# Nanobody variants against MsrB

The target is peptide methionine sulfoxide reductase MsrB from the Bacteroidota/Chlorobiota group.

Target sequence: MKEKKNQPHHLATGSEKVEKPDDEWKKLLPPELYHVAREKGTERPFTSQYNKHYEIGRYLCAACGNPLFQSDAKFDSSCGWPSFFKPITEEALVYSKDNSFGMQRIEVTCGRCHAHLGHVFEDGPPPSGLRYCINGVVLDFEKAQNTAEE

Starting nanobody, numbered sequentially along the chain: DVQLVESGGGLVQPGGSLRLSCAASGFTFSDYYMGWFRQAPGKEREFIGAIGRADIIKFYAVSVKGRFTISRDNSKNTLYLQMNSLRPEDTAVYYCAAGSGIVSDDEEDFDYWGQGTLVTVSS

Co-folded model of the target and the binder:
């Protein structure tokens, strides 16, 4: 019998803050997720499974399971990463200035575990005018549960 | 003519709350990010908080994070600052400011300034 190697990396649930040192995160997270979420890496454009993903449901932080975006806020953009025009709640995200690489951008981090998610720009569609460009590797999708209708 | 007019300042006891308003006119309010600054007597003006063009992207100075909330209503051309858990060191003249471009916490990036409203926190 093959040993099951994959385990959920969503180890915490609920609304409480998740505070762990980076060396603990390194043990818990797959290497690609750790690189983006904790080392502020950026996945290559046009590589995420979520770029053209429009199923109904919620996008969660892949590191801690915090709900971040609802599917109705997702839109098709040309930026090469999954794009959203608003967060699921005000508390889902935290913003900070990012002047790295000679650019002035607004970094977006998970409000629960502080994972780096991506950046937000003020050139998005109505109603918010915002475009959250989010690394797909930091997202897990929770499909909306079908109601039992017959 | 661009105008930013702060109101809502006054005397309040420590631990109290106060809400400031900033009425904007003479420009397209929704095209500007907004900020609050304060200046205590004998001190340099300090950043308190900034908000992007929508009521969504918000920054705060460490000294006020968790106690102050910045918000805006673009339909009323008004910026707000809700101040809770006030302390004597929050005593200052509070200024509203507007800037274009990417939202910033640097005083030099703001194009327009109000005249200020005095907040006094005293027992």
């Amino acid at each position: 019998m093959k040993e099951k190697k994959n385990q959920p990396h969503h180890l915490a649930t609920g609304s409480e803050k998740v505070e762990k040192p980076d060396d603990e995160w390194k043990k818990l997270l797959p290497p690609e997720l750790y690189h983006v979420a904790r080392e502020k890496g950026t996945e290559r454009p046009f590589t995420s499974q979520y770029n053209k993903h429009y199923e109904i449901g919620r996008y969660l932080c892949a590191a801690c399971g915090n709900p971040l975006f609802q599917s109705d806020a997702k839109f098709d953009s040309s930026c090469g990463w999954p794009s959203f025009f608003k967060p699921i709640t005000e508390e889902a995200l935290v913003y900070s200035k990012d002047n790295s690489f000679g650019m002035q951008r607004i970094e977006v981090t998970c409000g629960r575990c502080h994972a780096h998610l991506g950046h937000v720009f003020e050139d998005g569609p109505p109603p918010s005018g915002l475009r959250y460009c989010i690394n797909g590797v930091v997202l897990d999708f929770e499909k909306a549960q079908n109601t039992a209708e017959e | 003519d661009v105008q930013l007019v702060e109101s809502g300042g006054g005397l309040v006891q420590p631990g109290g709350s106060l809400r400031l308003s900033c009425a904007a006119s003479g420009f397209t309010f929704s095209d500007y990010y907004m900020g609050w600054f304060r200046q205590a007597p004998g001190k340099e003006r300090e950043f308190i908080g900034a908000i992007g063009r929508a009521d969504i992207i918000k920054f705060y100075a460490v000294s006020v994070k968790g106690r102050f909330t910045i918000s805006r209503d673009n339909s009323k051309n008004t910026l707000y600052l809700q101040m809770n858990s006030l302390r004597p060191e929050d005593t200052a003249v509070y200024y509203c400011a507007a800037g274009s471009g990417i939202v910033s916490d640097d005083e030099e990036d703001f194009d327009y300034w109000g005249q200020g409203t005095l907040v006094t926190v005293s027992s």

All structures and binding changes described here come from a model's predictions for each variant, and none has been measured.

## Mutant 1

The starting nanobody takes two CDR2 substitutions, G to R at position 52 and F to Q at position 59, and predicted binding is far weaker. Beforehand, binder G52 lies just within reach of target E122, while binder F59 rests against target Y95, S96 and I106. The model cannot place the mutant reliably, so there are no new contacts to compare. Crowding at 52 and loss of the aromatic ring at 59 are both plausible causes. The starting design remains the current lead.

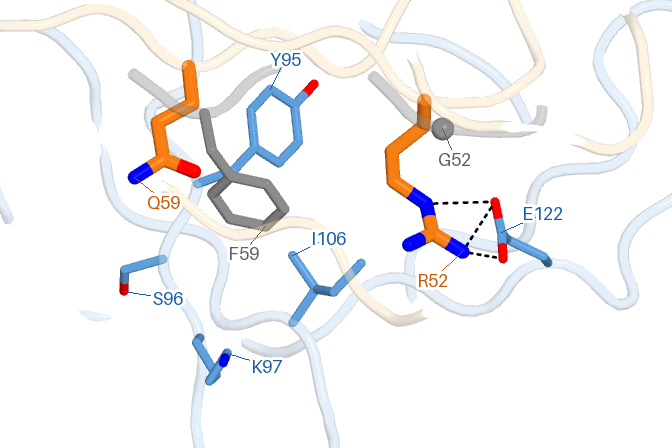
G to R at position 52 and F to Q at position 59, with old side chains in gray, new ones in orange, and target Y95, S96, K97, I106 and E122 in blue. Here and below, any dashes link polar atoms that lie close in one sampled model; only those that persist from model to model count as bonds in the text.

## Mutant 2

With Y to A at position 33 in CDR1 and I to V at position 57 in CDR2, the nanobody is more likely to bind, by the model. Neither residue at 33 makes a lasting contact with the target. Binder V57, one carbon smaller than isoleucine, covers the same hydrophobic patch of target Y95, V120 and L130. In CDR3, binder I102 gains contact with target R105, and binder D109 replaces D106 in a salt bridge to target K97. The gain cannot be assigned to either substitution alone, and both are carried forward in the current lead.

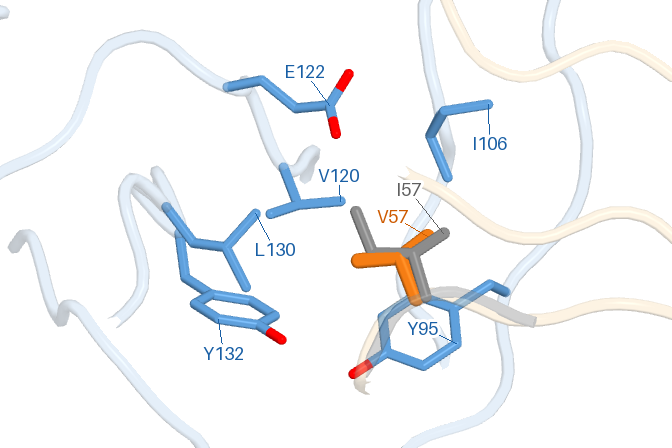
I to V at position 57, shown with target residues including Y95, V120 and L130.

## Mutant 3

Combining F to W at position 59 with S to E at position 104 in CDR3 makes predicted binding much weaker. Binder F59 sits against target Y95, whereas the larger tryptophan only grazes target Y95 and I106. Binder S104 hydrogen-bonds to target K97, and the glutamate lies along that lysine and bonds to its backbone. Binder V103 also loses contact with target I106. Looser hydrophobic packing may explain the drop, though the pair does not show which substitution is responsible. Neither is kept.

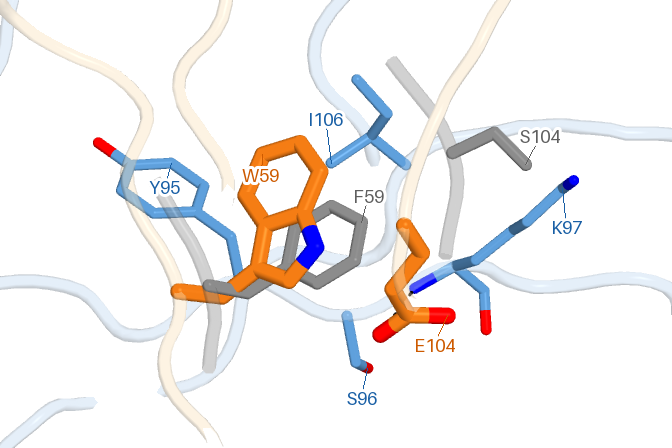
F to W at position 59 and S to E at position 104, with target Y95, S96, K97 and I106.

## Mutant 4

D to Y at position 105, in CDR3, leaves the nanobody less likely to bind, by the model. The aspartate forms a salt bridge with target K97, while the uncharged tyrosine simply leans on it. Binder D106 picks up a bridge to that lysine and binder F59 gains contact with target S96, but these apparently do not replace a well-placed negative charge at 105. The aspartate stays.

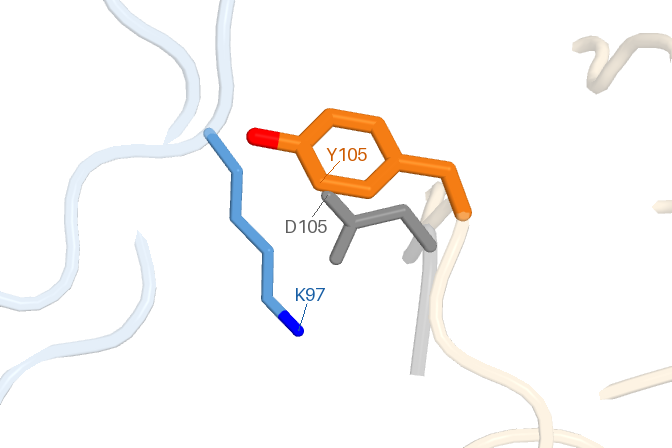
D to Y at position 105, beside target K97.

## Mutant 5

After G to Y at position 52, predicted binding is weaker. The glycine only brushes target E122, and the tyrosine reaches target I106. That contact comes with losses elsewhere: the backbone hydrogen bond from binder R53 to target E122, the packing of binder V103 against target I106, and the hydrogen bond from binder S104 to target K97. The ring probably takes up room that CDR2 and CDR3 need to settle on the target. The current lead is unchanged.

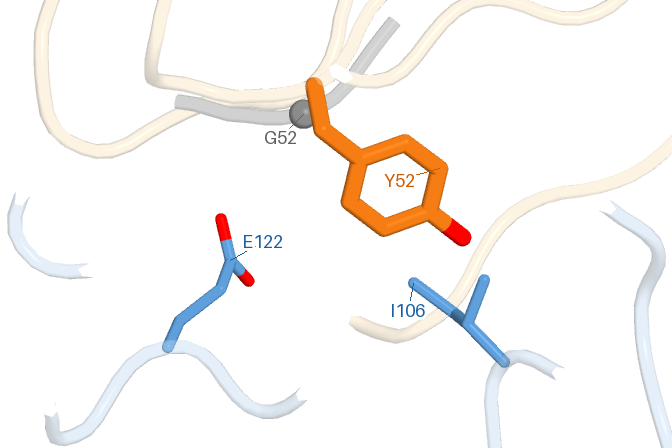
G to Y at position 52, with target I106 and E122.

## Mutant 6

A to S at position 54, in CDR2, gives stronger predicted binding. The alanine sits at the edge of the interface, in faint contact with target loop residues E122 and S128. Serine keeps those contacts and adds an equally faint one with target L130. A small hydroxyl may suit this partly polar rim, but the contacts do not really explain the gain. S54 joins A33 and V57 in the current lead.

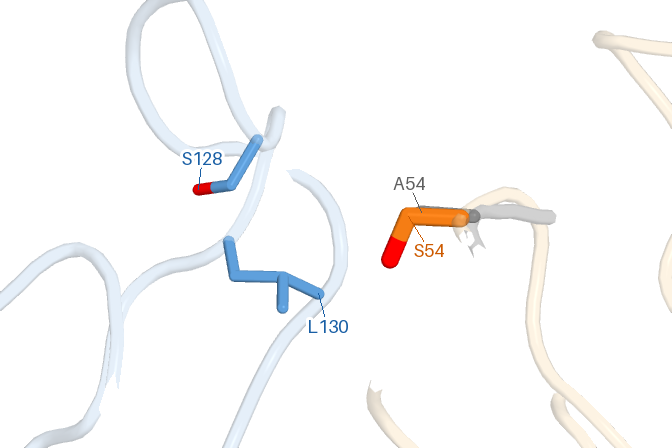
A to S at position 54, near target S128 and L130.

## Mutant 7

With D to W at position 106, in CDR3, the nanobody is far less likely to bind, by the model. In the current lead the aspartate has only marginal contact with target K97. Tryptophan skims target K97 and N99, and binder F59 gains contact with the same lysine. These small shifts do not account for so large a drop. Removing negative charge near the lysine or altering the shape of CDR3 could contribute. The substitution is dropped.

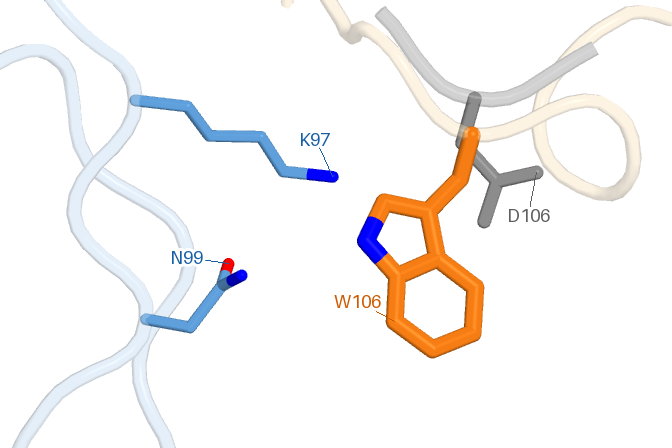
D to W at position 106, with target K97 and N99.

## Mutant 8

V to P at position 103, in CDR3, makes the nanobody more likely to bind, by the model. Proline lies against target I106 just as valine does, and the neighbouring binder I102 now reaches that residue too. Because its ring restricts the backbone, proline may hold the loop in a shape that presents both side chains to this hydrophobic spot. P103 is carried forward in the current lead.

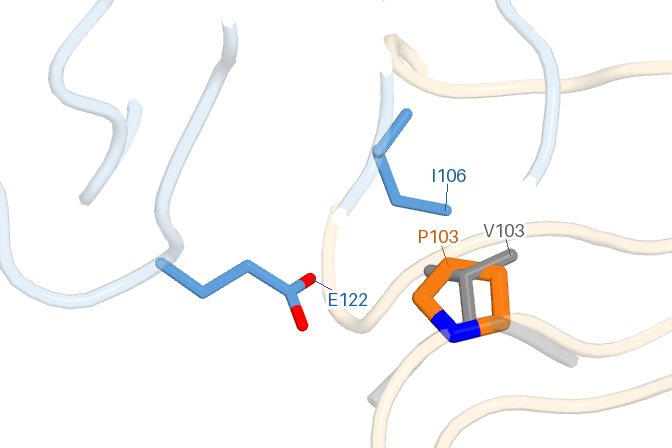
V to P at position 103, with target I106 and E122.

## Mutant 9

The substitution is I to Y at position 102, and predicted binding is far weaker. Binder I102 nestles among target K97, Q104, R105 and I106, and tyrosine retains only the contact with Q104. The likely reading is that a compact, branched aliphatic side chain fits this site, while a long, flat ring with a polar tip does not. The current lead keeps I102.

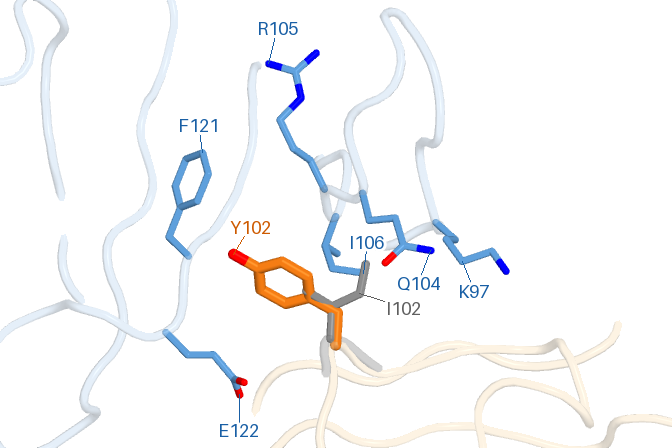
I to Y at position 102, shown with target residues including K97, Q104, R105 and I106.

## Mutant 10

R to W at position 53, in CDR2, leaves the nanobody much less likely to bind, by the model. Binder R53 lies along target E122, forms a salt bridge with it and hydrogen-bonds to it through its own backbone. Tryptophan contacts target E122 and L130 but makes neither polar interaction. A rigid, neutral ring seems a poor partner for this acidic loop residue and may pull the binder backbone out of position. R53 is retained.

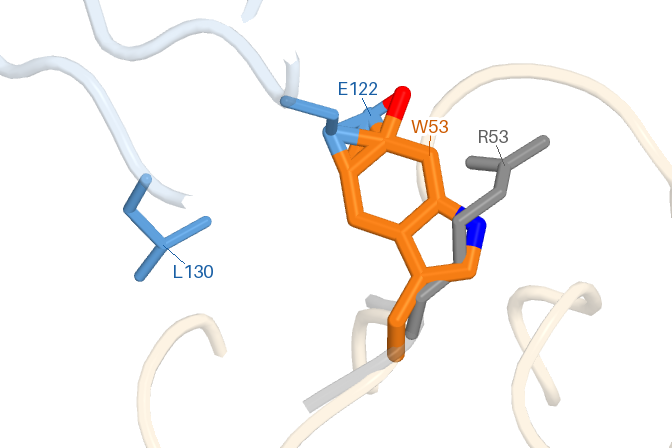
R to W at position 53, with target E122 and L130.

## Mutant 11

G to Y at position 52 is now made in a lead carrying S54 and P103, and predicted binding is much weaker. This time the tyrosine presses against target E122, which the glycine hardly reaches. No other contact is lost, so the contacts alone do not explain the size of the drop. Together with mutant 5, the result suggests a need for glycine's small size or backbone freedom. The glycine stays.

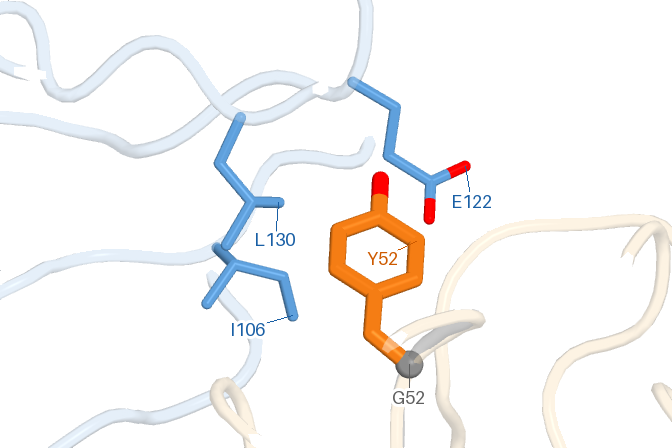
G to Y at position 52, with target I106, E122 and L130.

## Mutant 12

On its own, S to E at position 104 makes the nanobody less likely to bind, by the model. The serine both hydrogen-bonds to target K97 and sits snugly against it, and glutamate trades this for a salt bridge. Binder R53 gains a hydrogen bond to the backbone of target E122, but binder D109 loses its bridge to target K97 and binder I102 comes away from target I106. The new acid probably competes for a lysine that already has acidic partners. It is not carried forward.

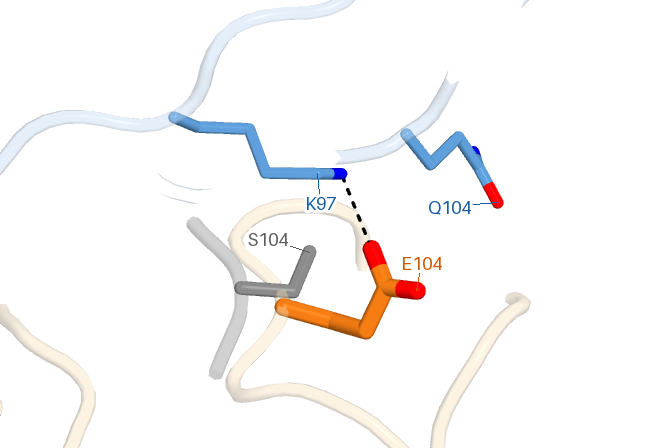
S to E at position 104, with target K97 and Q104.

## Mutant 13

With R to K at position 53, predicted binding is about the same. Lysine preserves the backbone hydrogen bond and the packing with target E122, although the salt bridge is gone. Set beside the tryptophan of mutant 10, this suggests that the bridge itself is dispensable when a flexible, positive side chain leaves the backbone bond intact. The current lead keeps arginine.

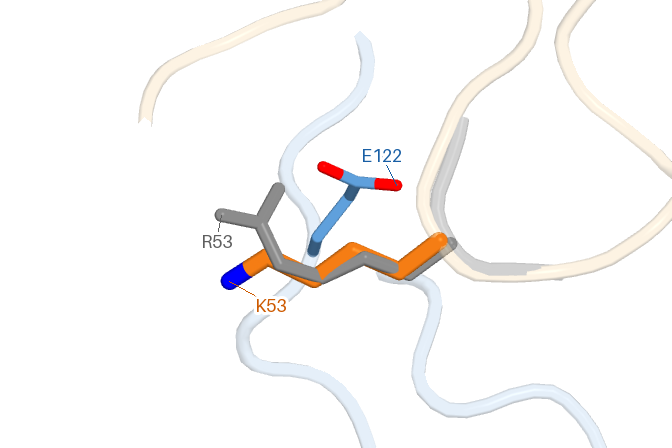
R to K at position 53, beside target E122.

## Mutant 14

I to V at position 102 leaves the nanobody about as likely to bind, by the model. The shorter valine still meets target Q104 and I106 but no longer reaches target K97 or R105. Tyrosine at this position also loses target I106, so a branched aliphatic contact with that residue may be what matters most. With no gain, I102 stays.

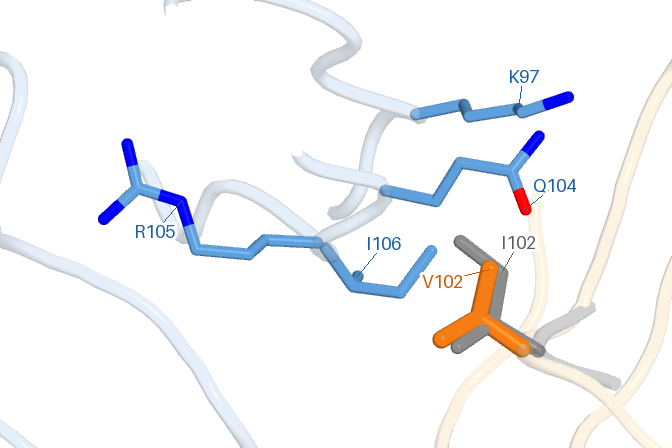
I to V at position 102, with target K97, Q104, R105 and I106.

## Mutant 15

Pairing K to M at position 58 in CDR2 with P to L at position 103 gives weaker predicted binding. Binder K58 lightly touches target E90 and Y95, and methionine keeps only the touch on Y95. Leucine contacts target I106 as proline does, but binder I102 loses target R105 and I106, and binder D109 loses its bridge to target K97. This would fit a CDR3 that loosens without proline, although the lost charge near target E90 could also count. Neither substitution is kept.

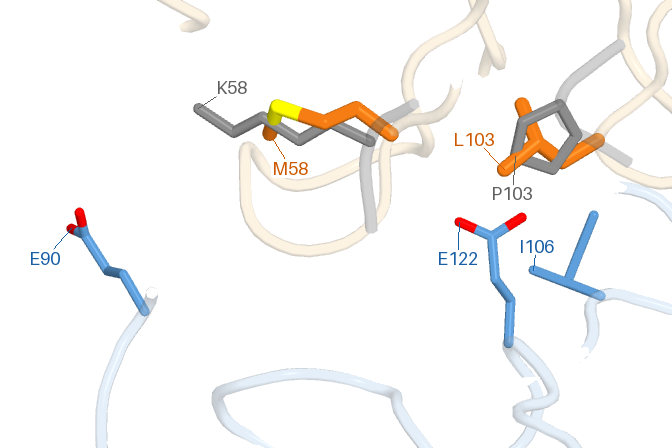
K to M at position 58 and P to L at position 103, with target E90, I106 and E122.

## Mutant 16

When F to W at position 59 is made alone, predicted binding is essentially unchanged. Both rings rest on target Y95, with tryptophan contacting target I106 in place of S96. Binder P103 gains contact with target E122, and binder D106 takes over from D105 in bridging target K97. Either aromatic appears acceptable here. This hints that the drop in mutant 3 involves the glutamate or the combination, though the lead has changed since then. F59 remains.

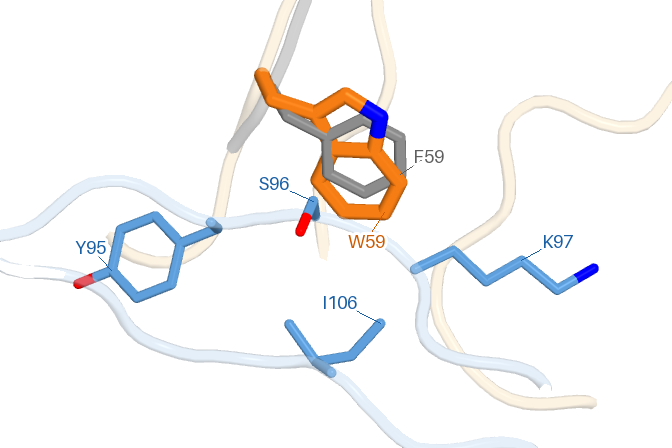
F to W at position 59, with target Y95, S96, K97 and I106.

## Mutant 17

G to W at position 52 makes the nanobody far less likely to bind, by the model. Where glycine only brushes target E122, tryptophan spreads across target I106, V120, F121 and E122 and hydrogen-bonds to the glutamate. The added contacts do not explain the loss. As with tyrosine, fitting a large ring here probably strains the loop or the way it meets the target. The substitution is set aside.

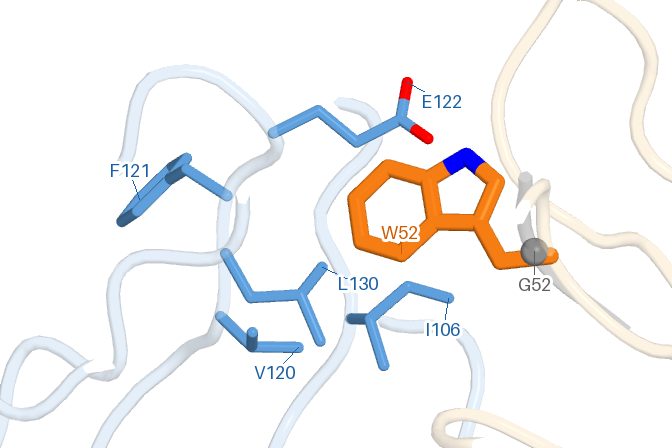
G to W at position 52, with target I106, V120, F121, E122 and L130.

## The final design

The best design overall is mutant 8, which has a confidently modelled interface and far stronger predicted binding than the start. It carries Y to A at position 33, A to S at position 54, I to V at position 57 and V to P at position 103.

Final sequence: DVQLVESGGGLVQPGGSLRLSCAASGFTFSDYAMGWFRQAPGKEREFIGAIGRSDIVKFYAVSVKGRFTISRDNSKNTLYLQMNSLRPEDTAVYYCAAGSGIPSDDEEDFDYWGQGTLVTVSS

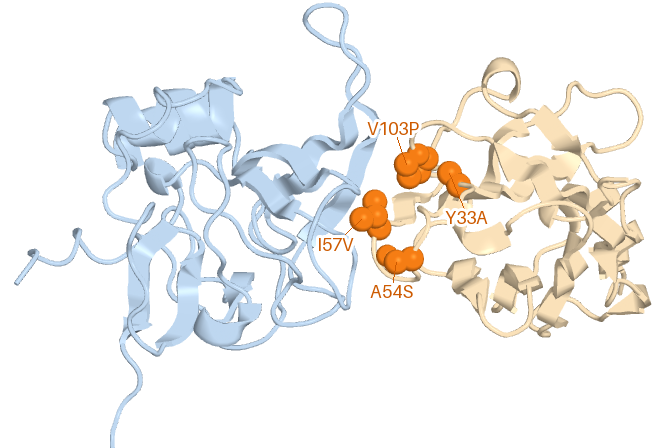
The whole final complex, with the target in pale blue, the binder in pale orange and the side chains that differ from the start as orange spheres.

## What this target wants from a binder

The predictions favor an interface carried by CDR2 and CDR3. In CDR2, they favor a flexible, positive residue at binder position 53, either R or K, with its backbone bonded to target E122. Aliphatic binder I56 and V57 together cover target Y95, V120 and L130, and an aromatic F or W at binder position 59 rests on target Y95. Serine is preferred to alanine at binder position 54.

In CDR3, the predictions favor a branched I or V at binder position 102 followed by proline at 103, both against target I106. Target K97 is best served by a small hydrogen-bonding serine at binder position 104 and salt bridges from binder D105 and D109, with binder D106 kept nearby.

They disfavor bulky replacements for binder G52, large aromatic rings at binder positions 53, 102, 105 and 106, and glutamate at 104, even where these make new contacts with the target.